# A nanobody against a DUF3168 domain-containing protein

The target is a DUF3168 domain-containing protein from Bacillaceae. The site is a surface of beta strands and neighbouring loops, where hydrophobic side chains lie beside polar and acidic ones.

Target sequence: MSITDLVNFLKLKGFEDVEIYPLSFPASSPNRSMLVETGDGTQAKGVLSDFVLTITVRDIHPSKAEELAADVLERLHGITGEYIGETYVVLIKAQSPLPAFLGKDEENRYFYSVNLRVLV

Starting nanobody: DVQLVESGGGLVQPGGSLRLSCAASGFTISSYAMGWFRQAPGKEREFIGAIRGFSGVKVYAVSEKGRFTISRDNSKNTLYLQMNSLRPEDTAVYYCAAKKGNFNIHGNADYWGQGTLVTVSS

A model of the two together, with the target as the first chain:
Amino acid sequence: MSITDLVNFLKLKGFEDVEIYPLSFPASSPNRSMLVETGDGTQAKGVLSDFVLTITVRDIHPSKAEELAADVLERLHGITGEYIGETYVVLIKAQSPLPAFLGKDEENRYFYSVNLRVLV
Amino acid sequence: DVQLVESGGGLVQPGGSLRLSCAASGFTISSYAMGWFRQAPGKEREFIGAIRGFSGVKVYAVSEKGRFTISRDNSKNTLYLQMNSLRPEDTAVYYCAAKKGNFNIHGNADYWGQGTLVTVSS
């Protein structure tokens, strides 16, 4: 499973109208954007059995950033028996019931994140 | 063992600058969210800002007025806080913190440093 596979999976889950970036926000990225990260260095190894998927959303409007993060939680939590790329996913489970507010950047864009445990 | 050690605190005149450092050992800071908090006497601990994992995304408290800048040097496994235009209200113990995943602004960190005292006094 690659980070690109995770981006494509999010698009298939209804986020095709949001700019989604792996690993970092490009300088040219729109104010409303989504970032995909994996935890614990599983990205570097390429072999997955249990990892944390972190989705970070950004928007100028704090309520819209929160809504997008909540939508990610709603759509991904409880997924069973699906493929991401060539990897079979047993379960996706939210680690928290609500998005976490992270603060704002120097351009007054507001950040929320969700953490999901992915069992493969 | 995981350890966070802050340094660079001290006495400074109003309008002055300080740079705080947080040396991390026992883990790689690029794999964690790293953040700064402070606690003034008689007040609750206050979020200043954080820098996240591999992404390097920086976030600051909503109340932040652009006087403080977070940075890190992954090759030295060290987090920094540059504080400019210091005021007496910035007098506090400053804490480095680390968390797998996300910080929230209320300070749910997995690891904390011992703190370094900053005193801003005329």

Numbering is sequential along each chain and follows no antibody scheme. Every structure and outcome here reflects a computational prediction of the interface, and none is a laboratory measurement.

At the start, the binder's CDR2 rests Val57 and Val59 on a patch formed by target Phe25, Leu102, Gly103 and Phe111. Binder Arg52, also in CDR2, forms a salt bridge with target Glu37, and Lys100 in CDR3 does so with target Asp40. Each mutant is made from, and compared with, the incumbent, the best design so far.

## CDR2 and CDR3 across the strands

What does Arg52Gln + Val59Asn + Asn104Trp do?

Result: It ranks far worse, with no reliable placement on the target. Removing the charge that pairs with target Glu37 and making a hydrophobic contact polar are both plausible causes. Binder Asn104 has no steady contact to lose.

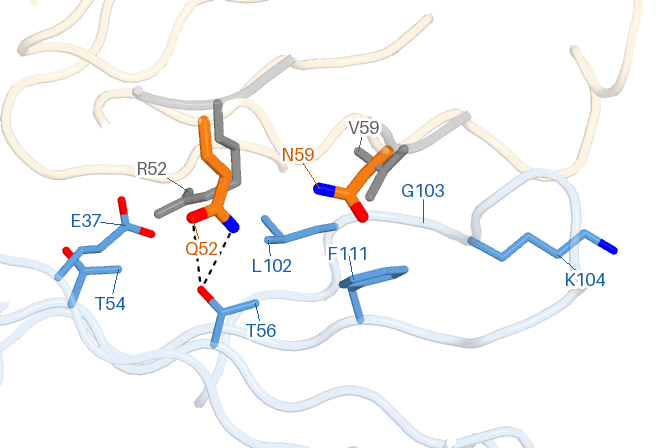
Val59Asn and Arg52Gln near target Glu37, Leu102 and Phe111, with old side chains gray, new ones orange and target residues blue. Each close-up shows one of several predicted models, with close polar atoms joined by dashes; the discussion ignores those that don't recur across predictions.

How does Arg52Asn + Phe54Arg + Val59Phe fare?

Result: The ranking is about unchanged. Binder Asn52 loses the salt bridge, and Phe59 keeps target Leu102 and Gly103 but not Phe111. A new hydrogen bond from binder Arg54 to the backbone of target Thr38 may compensate. The start stays the incumbent.

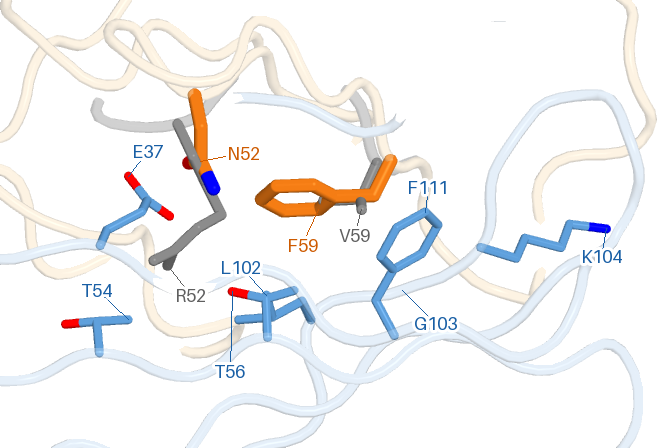
Val59Phe and Arg52Asn beside target Glu37, Leu102 and Phe111.

What about Arg52His + Ser55Arg + Asn102His?

Result: This mutant is predicted to impair binding severely, and its pose is uncertain. Histidine, mostly neutral, may be a poor replacement for the salt-bridging Arg52, or for binder Asn102, which hydrogen-bonds to target Ser113.

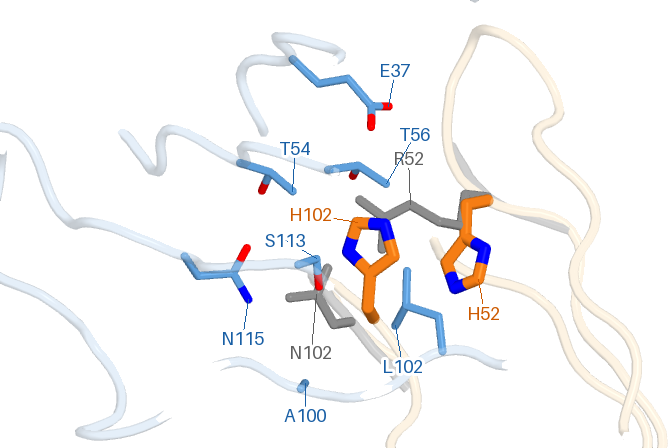
Asn102His and Arg52His, overlaid on the incumbent's pose, near target Glu37, Leu102 and Ser113.

Where does Val59Phe + Lys100Arg + Asn102His rank?

Result: It ranks worse. Binder Arg100 keeps the positive charge suited to target Asp40, so the rings at 59 and 102 may be responsible, but there is no dependable pose to check this against.

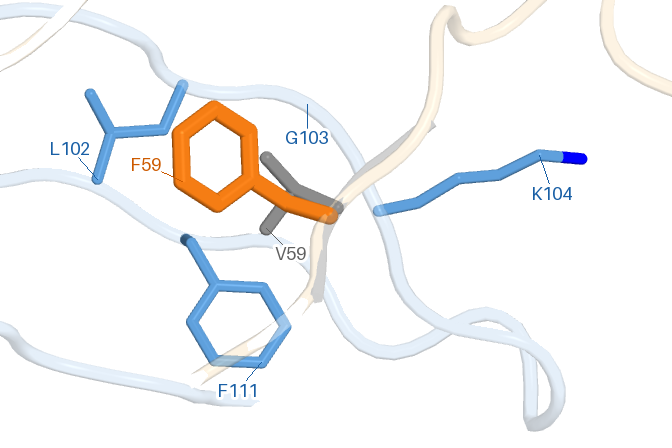
Val59Phe with target Leu102, Gly103, Lys104 and Phe111.

What follows from Arg52Lys + Val59Phe + Asn102Tyr?

Result: The predicted effect is negative, and the binder finds no clear position. All three original residues lean on target Leu102, so changing their shapes together may disturb the fit there.

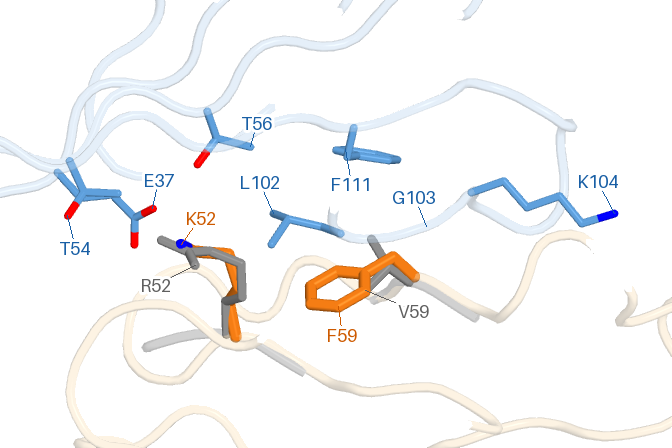
Val59Phe and Arg52Lys near target Glu37, Leu102 and Phe111.

How does Arg52Lys + Val57Ala + Asn104Ser compare?

Result: It is predicted to bind far more weakly, and its contacts cannot be read reliably. Alanine offers target Phe25 and Phe111 less surface than valine, while lysine may not reproduce arginine's geometry at target Glu37.

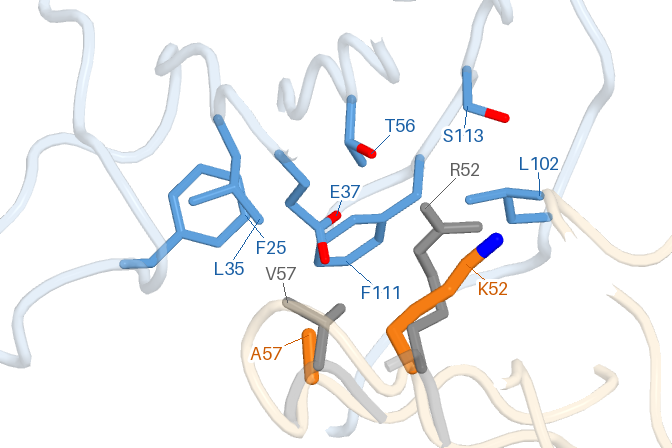
Arg52Lys and Val57Ala, superimposed on the incumbent's pose, with target Phe25, Glu37 and Phe111.

What is the effect of Arg52His + Ser55Trp + Ile105Trp?

Result: These substitutions are expected to hurt greatly, and no convincing pose emerges. Besides losing arginine's charge, the binder may be crowded by tryptophans where Ser55 skims the surface and Ile105 meets target Phe101.

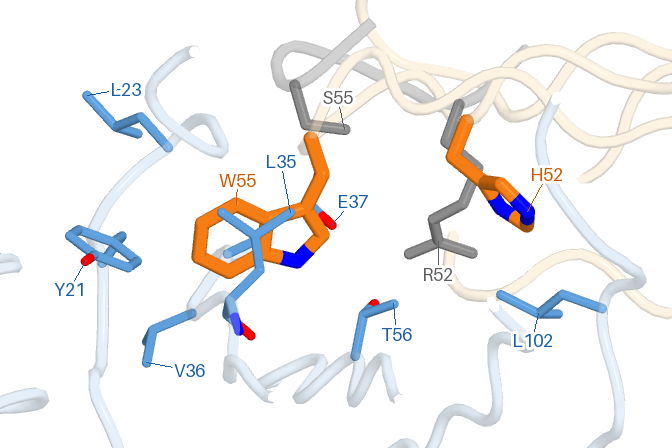
Ser55Trp and Arg52His, laid onto the incumbent's pose, near target Leu23, Leu35 and Glu37.

## The hydrophobic patch and its borders

What does Val57Leu + Lys100Asn + Asn104Phe do?

Result: It is predicted to improve binding and becomes the incumbent. Binder Leu57 keeps target Phe25 and Phe111, perhaps filling the space against their rings more fully. The salt bridge to target Asp40 disappears and binder Phe104 finds no steady partner, but the unchanged binder Phe103 now reaches target Leu102. No single substitution can take the credit.

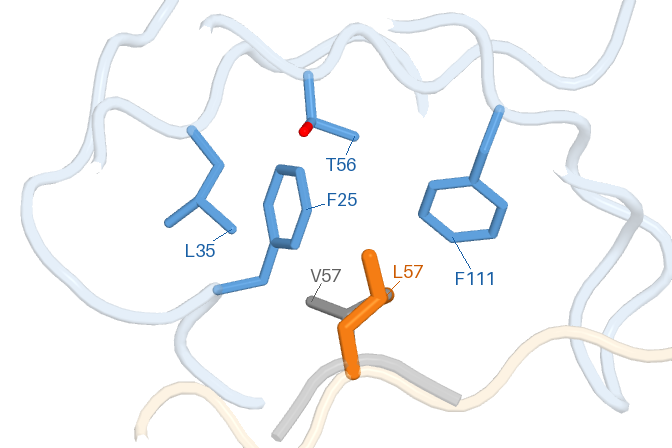
Val57Leu beside target Phe25, Leu35, Thr56 and Phe111.

How does Asn102Gly + Phe103Tyr + Ile105Leu fare?

Result: This CDR3 mutant ranks worse. Binder Tyr103 spreads across the strands and hydrogen-bonds to target Ser113, and Leu105 settles on target Ala100. However, Gly102 loses the hydrogen bond that the incumbent's Asn102 makes to target Asn115, and framework Tyr60 leaves target Asp105. These losses may outweigh the added packing.

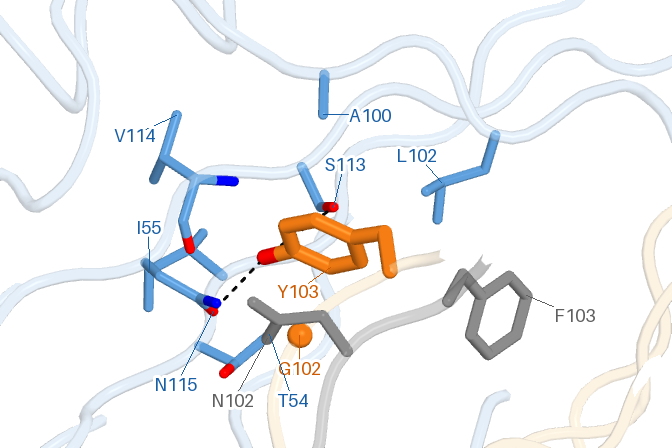
Phe103Tyr and Asn102Gly near target Leu102, Ser113 and Asn115.

What about Phe54Ile + Ser55Lys + Val59Ile?

Result: The predicted effect is neutral, and the incumbent stays. Binder Ile59, branched and hydrophobic like valine, keeps the same partners. Lys55 lies against target Ser24, while position 54 remains without a lasting contact.

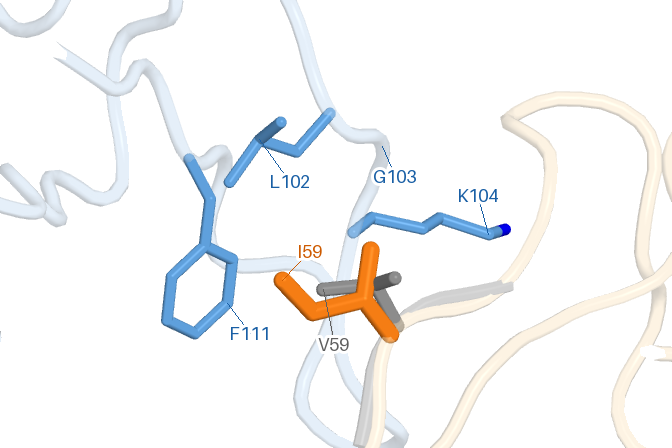
Val59Ile with target Leu102, Gly103 and Phe111.

## The middle of CDR3

Where does Gly101Asn + Phe103Gly + Phe104Asn rank?

Result: It ranks better and is carried forward. Binder Asn101 gains contact with target Val52, and Asn104 with target Ala100. Gly103 gives up target Leu102, which binder Arg52 now touches while losing its salt bridge. Binder Asn102 adds a backbone hydrogen bond to target Asn115, whereas Tyr60 loses its packing with target Asp105 and its hydrogen bond to Glu106. Shedding the aromatic rings and moving the glycine may let the loop fit the strands more closely.

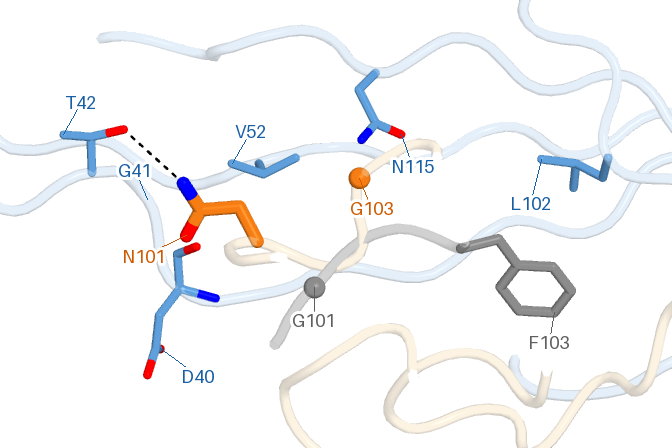
Gly101Asn and Phe103Gly near target Val52, Leu102 and Asn115.

## CDR2 packing and the polar contacts nearby

What follows from Leu57Val + Val59Phe + Asn104Gln?

Result: The mutant is predicted to bind far more weakly. Binder Val57 and Gln104 keep their predecessors' partners, but Phe59 loses target Phe111. Binder Arg52 trades target Leu102 for a salt bridge with Glu37 and a hydrogen bond to Thr56. Poorer packing around target Phe111 is plausible, though the contacts hardly explain so large a drop.

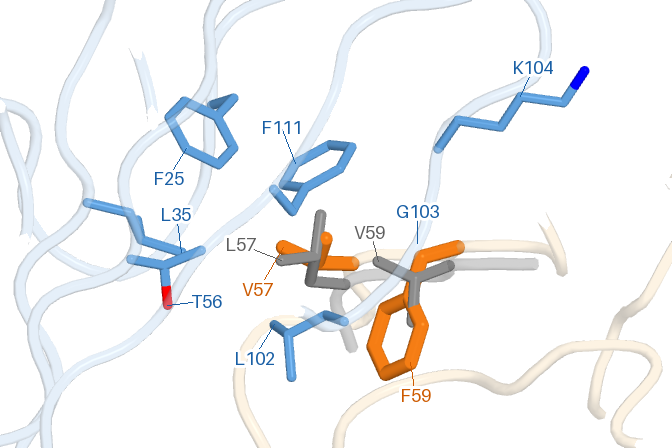
Val59Phe and Leu57Val beside target Phe25, Leu102 and Phe111.

How does Arg52Met + Leu57Thr + Val59Phe compare?

Result: The combination is expected to hurt. Binder Met52 lets go of target Leu102, and Phe59 again misses target Phe111. Thr57 still meets target Phe25 and Phe111, but a smaller, polar side chain probably suits them less. Binder Asn101 gains a hydrogen bond to the backbone of target Asp40, while framework Glu64 loses one to target Lys104.

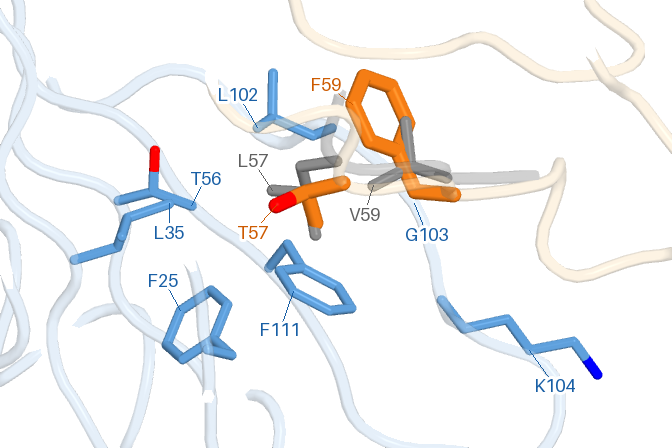
Val59Phe and Leu57Thr with target Phe25, Leu102 and Phe111.

What is the effect of Arg52Met + Ser55Tyr + Asn102Ser?

Result: Predicted binding is about the same, so the incumbent stays. Binder positions 55 and 102 lose their hydrogen bonds to target Glu37, and Met52 only grazes target Leu102. Tyr55 may compensate by resting on target Leu23 and Ser24, and Ser102 preserves the backbone hydrogen bond to target Asn115.

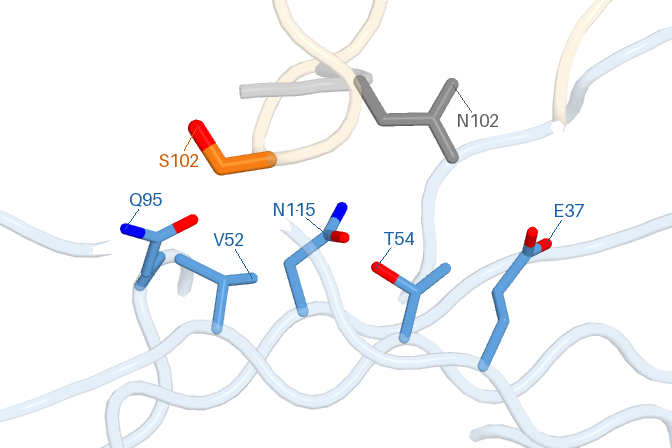
Asn102Ser near target Glu37, Thr54 and Asn115.

What does Phe54Arg + Val59Phe + Asn104Gln do?

Result: It ranks about level and is not carried forward. Binder Phe59 keeps target Phe111 this time but loses Gly103, and Gln104 adds a hydrogen bond to the backbone of target Phe101. Binder Arg54 merely brushes target Glu37 and Asp40, while Arg52 leaves target Leu102 for Glu37 and Thr56. Since Val59Phe + Asn104Gln ranks far worse alongside Leu57Val, keeping leucine probably matters, though position 54 also differs.

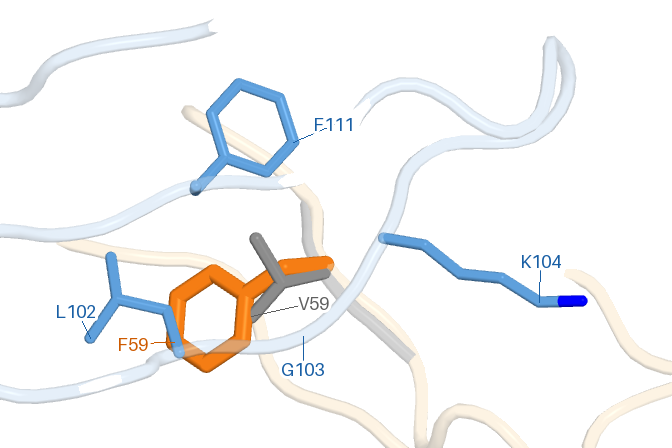
Val59Phe beside target Leu102, Gly103, Lys104 and Phe111.

## The whole interface

The best design carries Val57Leu + Lys100Asn + Gly101Asn + Phe103Gly, with position 104 back at asparagine. It ranks far better than the start, and its interface is predicted with moderate confidence.

Final nanobody: DVQLVESGGGLVQPGGSLRLSCAASGFTISSYAMGWFRQAPGKEREFIGAIRGFSGLKVYAVSEKGRFTISRDNSKNTLYLQMNSLRPEDTAVYYCAAKNNNGNIHGNADYWGQGTLVTVSS

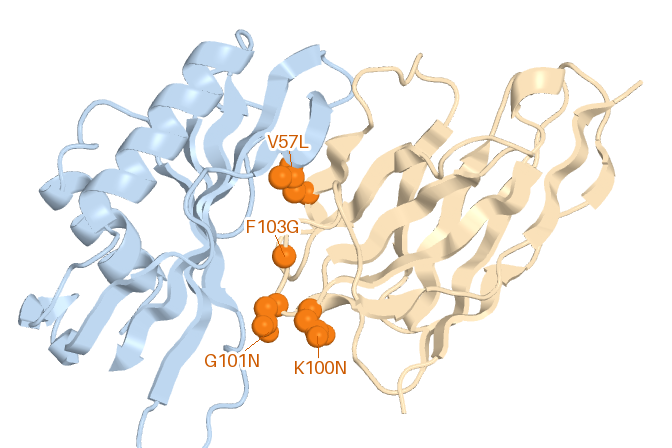
The final complex, with the target pale blue, the binder pale orange and side chains that differ from the start as orange spheres.

Because substitutions come in groups, preferences at single positions are inferences. The predictions favor aliphatic side chains on the target's hydrophobic patch: leucine at binder 57 against Phe25 and Phe111, and valine or isoleucine at 59 against Leu102, Gly103 and Phe111. Framework Tyr60, Val62 and Glu64 hold target Lys104 through backbone hydrogen bonds.

In CDR3, the predictions favor compact residues: asparagine at 101 and 104 against target Val52 and Ala100, glycine at 103, and asparagine or serine at 102 bonding to target Asn115. Binder Ser55 and Asn102 supply hydrogen bonds to target Glu37, and neither starting salt bridge appears essential. Arg52 is reasonable to keep, although some mutants hold level without it.

The predictions argue against smaller or polar residues at binder 57, and against histidine, tyrosine or glycine at 102. Phenylalanine at 59 is at best tolerated, and added bulk or extra contacts alone do not ensure tighter predicted binding.